Researcher: One leucine on this target offers the binder both its side chain and its backbone. It lies on a strand, next to a glutamate, in a largely hydrophobic site on a PDC sensor domain-containing protein from Brevibacillus. The binder is a nanobody.

The target sequence is MITSPPELLQSISQAWMEETDELEAVWLNQTNGDFLHSLPPAGIINAKRRPWFAGALQDELYISAPYVSAITKRPCVTISILLKDSDGTPQGILGTDIRCHMI

The starting nanobody is QVQLQESGGGLVQAGGSLRLSCAASGRTDGIIVMGWFRQAPGKEREFVAAILWSSGATNYADSVKGRFTISRDNAKNTVYLQMNSLKPEDTAVYYCAAFVQSSSTSYAFYWGQGTQVTVSS

Predicted complex (target, then binder):
């Protein structure tokens, strides 16, 4: 399996490398919305009502409008992605917040 | 590391078309998403379009739906933005972006240097 949940869980469960400061968070949800892992730790238990979660389930790829992060006070964008196994069966949602740069 | 190089920007009359390209080089094996953002002077960078590298699923900002088309060539690690029916409000620097799994333990996000698109009325 090329995208199995255990391999993805291992990727997120390990320390985030500091190769770039563009990412502010990375997390993984089960298809029921429960957080499996989050770096930094999630402030909620279940994401099923969040637009980024539903959007990724529906469309495979969701990108938010820019919003001001309550944590960093900087503009950010959320990207979320439906993870599927080799049969096309949904396995989870990979999410990330990226830092938006003002030029 | 991943490097992103945009091309195809320029000056075009309203109603015209442009095609942007962005080639990714370096450690491109882990590309998950590529896409385009844009920034007009004094404004925040805003999302335009993105494509999921594995499936080709796309997402577009409402302001460009029906006018812009994102596509990819996986063999060339290149993403394209076909921009039709251009309007003066599409004037901006267009940035290529990539979300990448850079190792088994890390993720990274990269921006290109940007390419100017100017739409004259």
């Amino acid at each position: 399996m090329i995208t199995s949940p255990p391999e993805l869980l291992q990727s997120i469960s390990q320390a985030w490398m500091e190769e770039t400061d563009e990412l502010e968070a990375v997390w993984l949800n089960q298809t029921n919305g429960d957080f499996l892992h989050s770096l930094p730790p999630a402030g909620i238990i279940n994401a099923k009502r969040r637009p980024w979660f539903a959007g990724a389930l529906q469309d495979e790829l969701y990108i938010s409008a820019p919003y001001v992060s309550a944590i960093t006070k900087r503009p950010c964008v959320t990207i979320s992605i439906l993870l599927k196994d080799s049969d096309g069966t949904p396995q989870g949602i990979l999410g990330t917040d990226i830092r938006c740069h003002m030029i | 590391q991943v490097q992103l190089q945009e091309s195809g920007g320029g000056l075009v009359q309203a109603g015209g078309s442009l095609r942007l390209s962005c080639a990714a080089s370096g450690r491109t094996d882990g590309i998950i998403v590529m896409g385009w953002f844009r920034q007009a002077p004094g404004k925040e960078r805003e999302f335009v379009a993105a494509i999921l590298w594995s499936s080709g699923a796309t997402n577009y900002a409402d302001s460009v739906k029906g006018r812009f088309t994102i596509s990819r060539d996986n063999a060339k690690n290149t993403v394209y933005l076909q921009m039709n029916s251009l309007k003066p409000e599409d004037t901006a620097v267009y940035y290529c972006a990539a979300f990448v799994q850079s190792s088994s333990t890390s993720y990274a996000f990269y921006w290109g240097q940007g390419t100017q698109v100017t739409v004259s009325s």

What are the comparisons based on?

Modeller: Every structure and outcome here is computed, with a model judging predicted interfaces, and none is measured. Each variant is compared with the parent sequence, the best design up to that point. Residues are numbered sequentially along each chain, without an antibody numbering scheme.

Researcher: Take F99V in CDR3. The binder's Phe99 rests against the target's Leu23, Ile81, Leu94 and Thr96. What does valine do?

Modeller: It is predicted to be strongly deleterious. The variant has no reliable docked arrangement, so its contacts can't be read. Valine is hydrophobic too, but probably too short to span the patch that the ring covers.

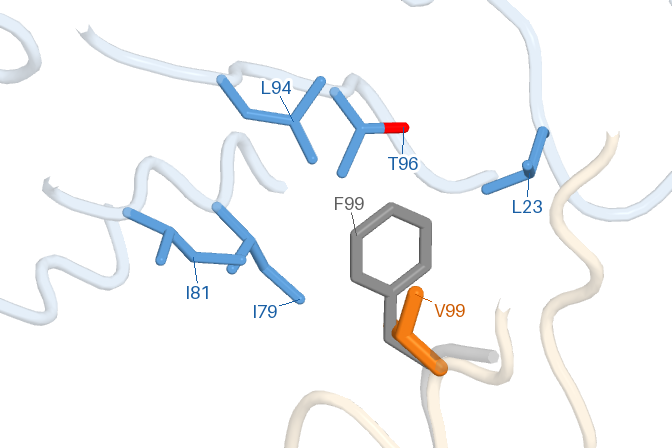
F99V is overlaid on the earlier design's pose beside Leu23, Ile79, Ile81, Leu94 and Thr96, with the old side chain gray, the new one orange and target residues blue. Throughout, dashed lines are the polar contacts of just the one model drawn; only those that persist from model to model count as bonds in the text.

Researcher: And V33H? In CDR1, Val33 touches the target's Leu61 and Ile81.

Modeller: That ranks far lower. His33 meets the target's Ile79 instead, and the binder's Phe99 loses Ile81. A larger, polar ring likely fits poorly among these aliphatic side chains and disturbs the packing nearby.

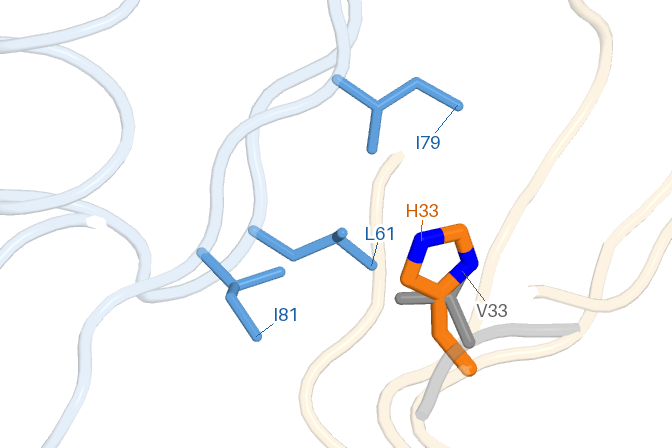
V33H is shown with the target's Leu61, Ile79 and Ile81.

Researcher: D29F is also in CDR1, where Asp29 has no consistent contact with the target.

Modeller: The change is predicted to be beneficial, and it joins the parent sequence. Phe29 has no consistent contact either, so the interface doesn't explain the gain. An effect on the loop's shape, or from removing a negative charge, is only a possibility.

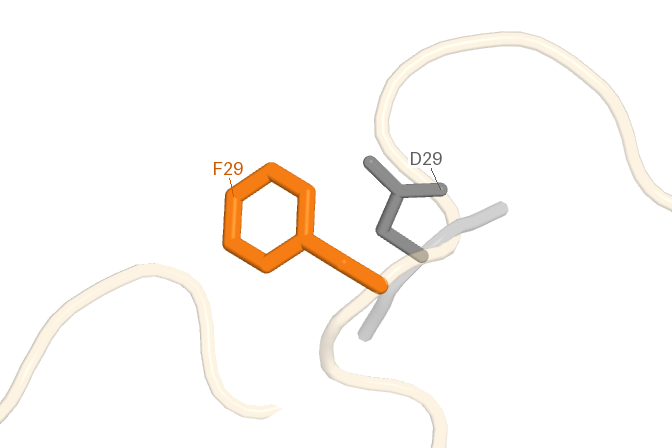
D29F is shown with no target residue near enough to draw.

Researcher: What about L52I? Leu52 in CDR2 lies against the target's Leu61 and Ile81.

Modeller: It ranks far below the parent sequence, and the model can't place the binder with confidence. Isoleucine is the same size as leucine but branches closer to the backbone, which suggests that shape matters here as well as hydrophobicity.

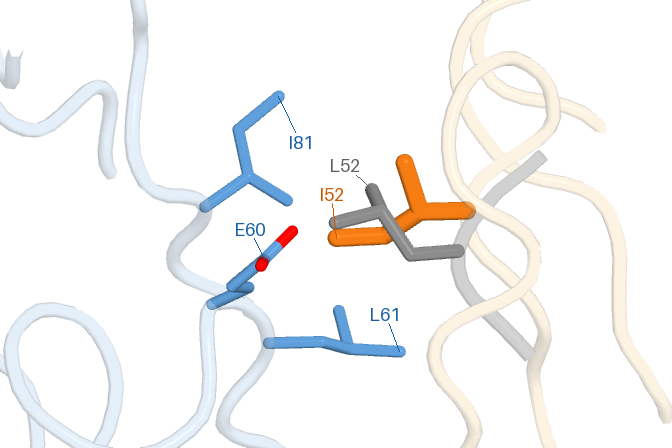
L52I appears with the target's Glu60, Leu61 and Ile81.

Researcher: Asn59 in CDR2 hydrogen-bonds to the backbone of the target's Leu61 and touches Leu61 and Ile63. How does N59M fare?

Modeller: The prediction is strongly deleterious, with no dependable pose. Methionine could in principle pack against those side chains, but it can't replace the amide's hydrogen bond. That bond may help align the binder along the target's strand.

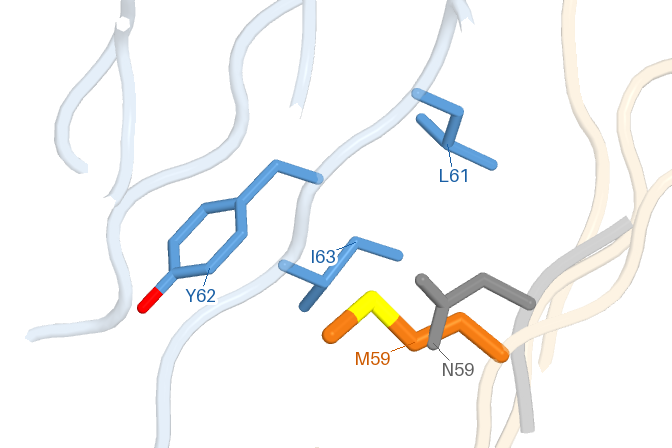
N59M is drawn beside the target's Leu61, Tyr62 and Ile63.

Researcher: In the parent sequence, Ser106 of CDR3 touches the target's Trp16. What happens with S106F?

Modeller: The variant ranks lower. Phe106 keeps Trp16 and reaches the target's Glu18, but the binder's Tyr107 comes off Val26. The bulky ring may shift the loop, trading a hydrophobic contact for a less suitable one with an acidic residue.

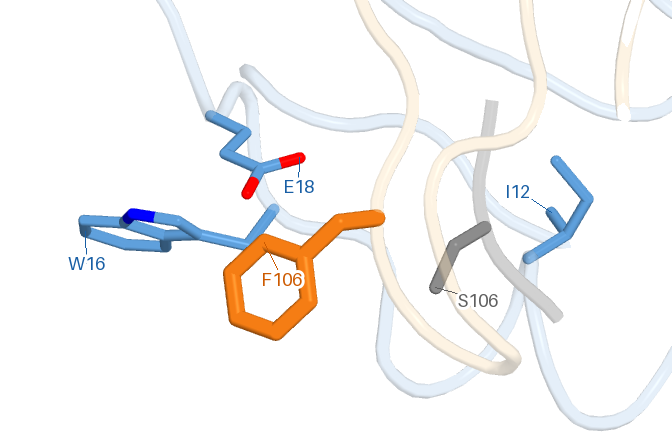
S106F is shown with the target's Ile12, Trp16 and Glu18.

Researcher: And S104A? Ser104 hydrogen-bonds through its backbone to the target's Ser11 in the starting design, but has no stable contact in the current parent.

Modeller: It is predicted to be neutral, so the serine stays. Ala104 makes no stable contact either, and the hydroxyl seems to contribute little.

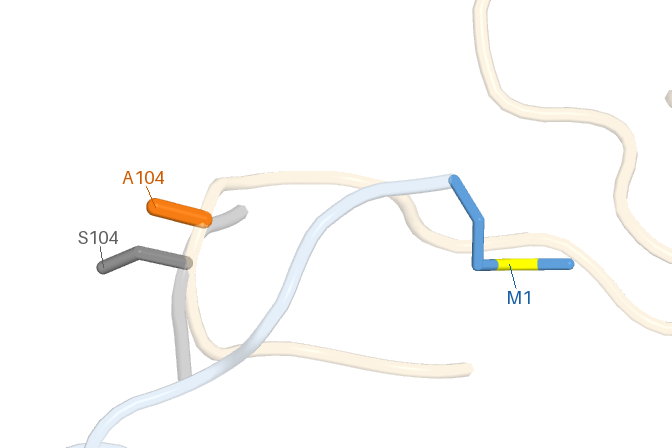
S104A appears with the target's Met1.

Researcher: L52R puts arginine where the binder's leucine meets the target's Leu61 and Ile81.

Modeller: This one ranks far lower and yields no trustworthy complex. The target's Glu60 is nearby, so a salt bridge might seem attractive, but a long, charged side chain is probably a poor partner for the hydrophobic pair.

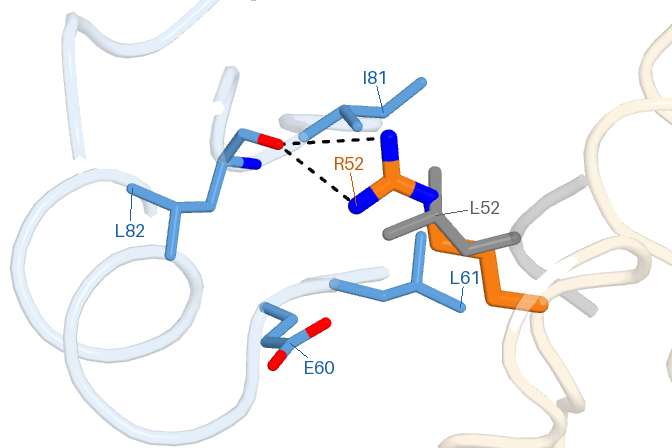
L52R is drawn with the target's Glu60, Leu61, Ile81 and Leu82.

Researcher: Phe109 in CDR3 sits against the target's Glu22, Leu23, Ile79 and Ile98. What does F109I do?

Modeller: It is predicted to be strongly deleterious. Ile109 holds Leu23 and Ile98 but loses Glu22 and Ile79, and the binder's Tyr107 leaves Val26. Hydrogen bonds appear from the binder's Arg45 to the backbone of the target's Arg99, and from the binder's Ser104 backbone to Ser11. They apparently can't make up for the ring's reach.

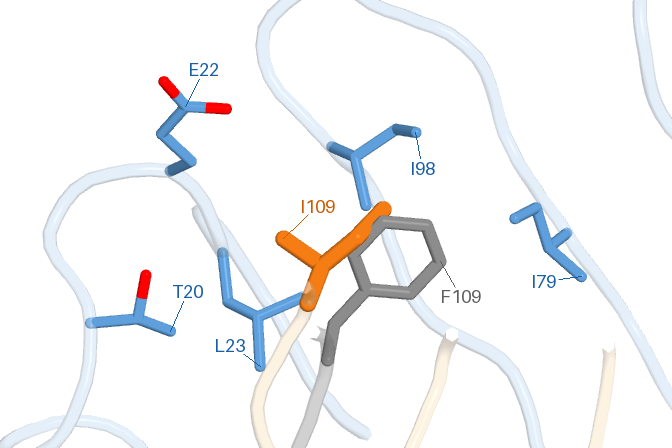
F109I is shown among the target's Thr20, Glu22, Leu23, Ile79 and Ile98.

Researcher: How about I32L? Ile32 in CDR1 only grazes the target's Ile81 and Leu94.

Modeller: It ranks higher, so the parent sequence now carries D29F/I32L. Leu32 settles against Ile81, while the binder's Val33 and Phe99 give up their contacts with that residue. Branching farther from the backbone probably lets leucine cover Ile81 more effectively.

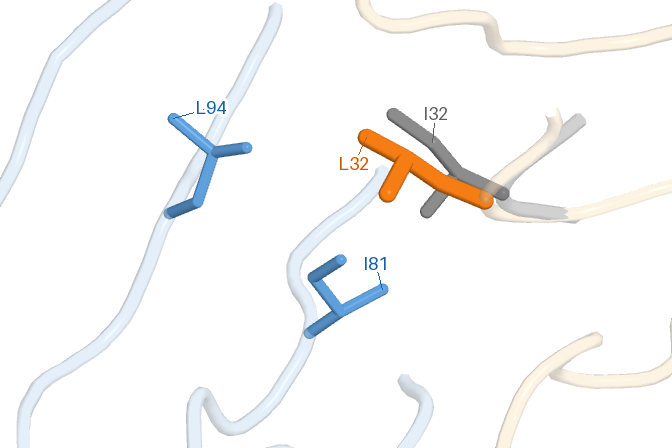
I32L appears with the target's Ile81 and Leu94.

Researcher: Ser55 in CDR2 hydrogen-bonds to the target's Glu60. What is the outcome of S55L?

Modeller: Strongly deleterious, by the prediction, and the binder's placement becomes uncertain. Leucine has no hydroxyl to offer the carboxylate, and it likely adds hydrophobic bulk where a small polar group fits.

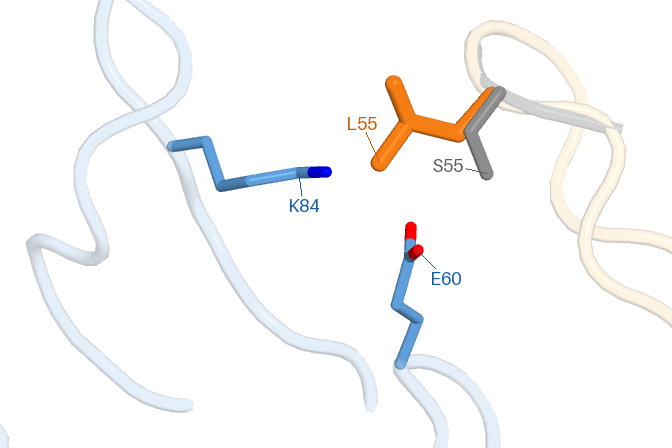
S55L is overlaid on the earlier design's pose near the target's Glu60 and Lys84.

Researcher: And A108L, where Ala108 in CDR3 just brushes the target's Leu23?

Modeller: That ranks below the parent sequence. Leu108 lies against the target's Thr20 rather than building on the Leu23 contact. The extra bulk may crowd this polar loop, though the contacts alone don't settle the reason.

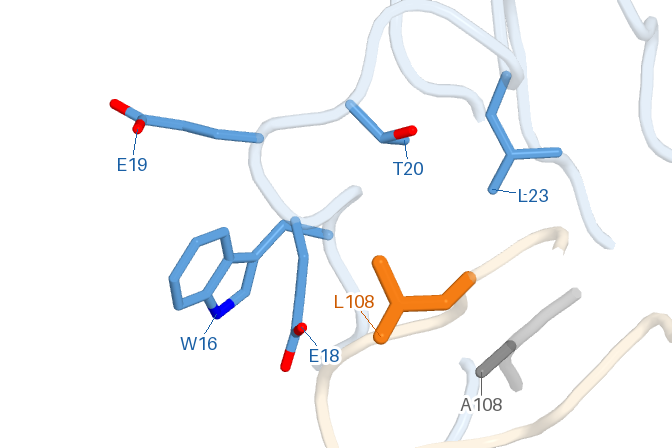
A108L is drawn with the target's Trp16, Glu18, Glu19, Thr20 and Leu23.

Researcher: S55M swaps the serine that bonds to the target's Glu60 for a flexible methionine.

Modeller: The variant ranks far lower. Met55 only skims the target's Glu60 and Lys84, and the hydrogen bond is gone. Together with the leucine result, this suggests that a larger nonpolar side chain can't stand in for the hydroxyl.

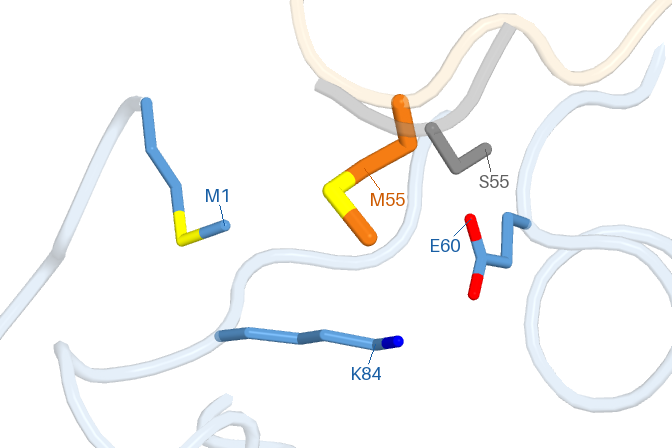
S55M is shown with the target's Met1, Glu60 and Lys84.

Researcher: What about S103D? Ser103 in CDR3 has no lasting contact with the target.

Modeller: It is predicted to be neutral and isn't carried forward. Asp103 comes lightly against the target's Ser11, and the binder's Gln101 gains a hydrogen bond to that serine. Such peripheral contacts seem to count for little.

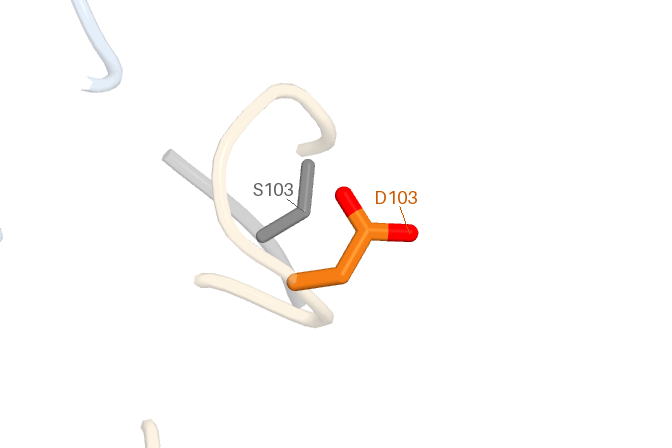
S103D is shown with the old binder overlaid on the new pose and no target residue near enough to draw.

Researcher: Y110S removes an aromatic ring from CDR3, at a position with no regular target contact.

Modeller: The ranking is about the same, and Tyr110 stays. Ser110 makes no regular contact either. Although it neighbours the binder's Phe109, this side chain appears to play little part in the interface.

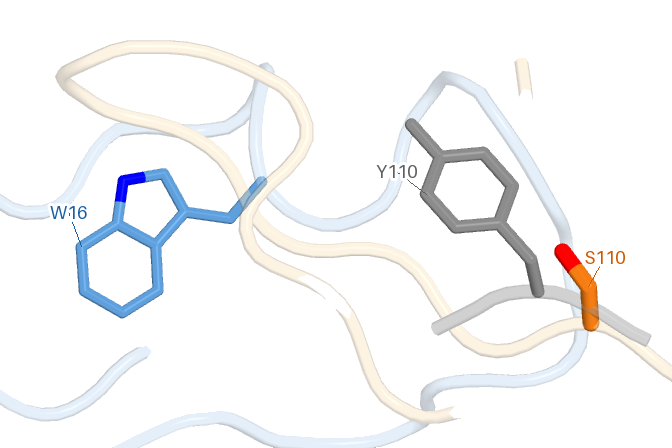
Y110S appears with the target's Trp16.

Researcher: F109G removes the ring that rests on the target's Glu22, Leu23, Ile79 and Ile98. How does that compare?

Modeller: It ranks far lower. Gly109 has only faint contact with Glu22, Leu23 and Ile98, and none with Ile79. The binder's Trp111 trades its hydrogen bond to Glu22 for one to the backbone of the target's Arg99, while the binder's Phe37 and Ala50 pick up Val77 and Ile63, respectively. That rearrangement probably can't fill the gap, and glycine may also loosen the loop.

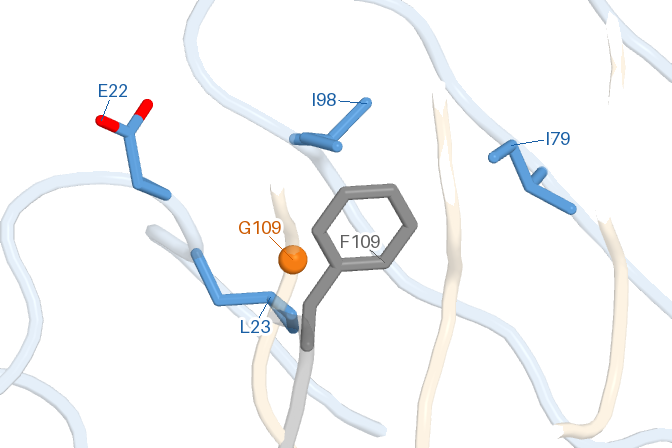
F109G is drawn with the target's Glu22, Leu23, Ile79 and Ile98.

Researcher: What does F109I do now that the parent sequence includes Leu32? Phe109 has the same target partners as before.

Modeller: Again the prediction is strongly deleterious. This time Ile109 keeps Glu22 and Ile98 and loses Leu23 and Ile79. In either background, isoleucine seems able to cover only part of the ring's footprint.

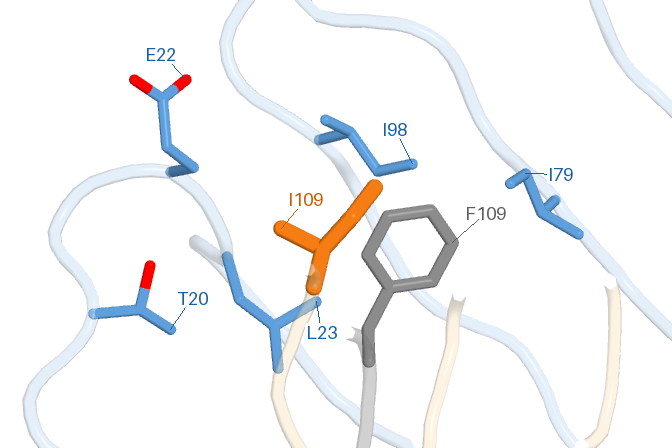
F109I, in the Leu32 background, is shown with the target's Thr20, Glu22, Leu23, Ile79 and Ile98.

Researcher: And F109L, with leucine in place of the ring between the target's Glu22, Leu23, Ile79 and Ile98?

Modeller: It falls far below the parent sequence in rank. Leu109 touches Leu23 and Ile98, and the binder's Gln39 gains contact with the target's Met102. Glycine, isoleucine and leucine all miss Ile79, which suggests that the position needs the length and flat face of an aromatic ring.

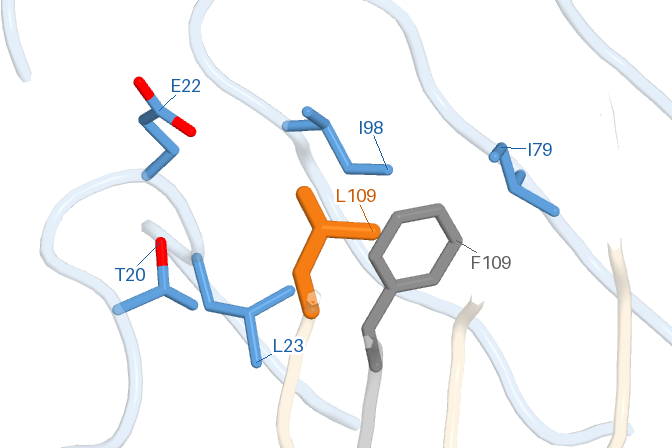
F109L appears among the target's Thr20, Glu22, Leu23, Ile79 and Ile98.

Researcher: The binder's Leu52 now contacts the target's Glu60 as well as Leu61 and Ile81. What about L52V?

Modeller: It is predicted to be strongly deleterious, and no convincing pose emerges. Valine is shorter and, like isoleucine, branches near the backbone. With arginine also ranking far lower, the inference is that this spot needs both leucine's shape and its nonpolar character.

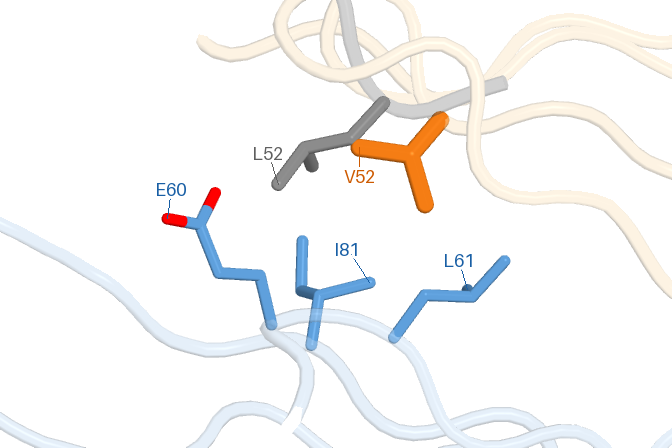
L52V is drawn with the target's Glu60, Leu61 and Ile81.

Researcher: Which design comes out best overall?

Modeller: The one carrying D29F/I32L. It ranks far higher than the start, and its interface is predicted with confidence, although real binding is unknown.

Its sequence is QVQLQESGGGLVQAGGSLRLSCAASGRTFGILVMGWFRQAPGKEREFVAAILWSSGATNYADSVKGRFTISRDNAKNTVYLQMNSLKPEDTAVYYCAAFVQSSSTSYAFYWGQGTQVTVSS

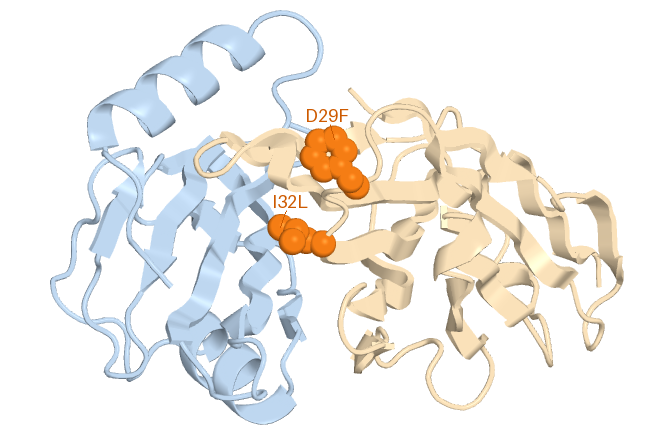
The final complex shows the target in pale blue and the binder in pale orange, with the side chains that differ from the start as orange spheres.

Researcher: So what does this target want from a binder?

Modeller: The predictions favor closely fitted hydrophobic side chains over its strands. On the binder, that means Phe99 against Leu23, Leu94 and Thr96, and Phe109 against Glu22, Leu23, Ile79 and Ile98. It also means Leu52 across Leu61 and Ile81, Leu32 on Ile81, and a compact Val33 on Leu61. Two polar residues are favored alongside them: the binder's Ser55, bonded to the target's Glu60, and Asn59, bonded to the Leu61 backbone.

The binder's Tyr107 and framework residues such as Phe47 and Trp111 extend the interface, but no variant tests them. Phe29 is favored for reasons the contacts don't reveal, and the changes at binder positions 103, 104 and 110 make little difference.

The predictions argue against shrinking the rings at binder positions 99 and 109, putting histidine at 33, or placing a charge or a beta-branched residue at 52. They also disfavor nonpolar replacements for the hydrogen-bonding residues at 55 and 59, and added bulk at 106 or 108.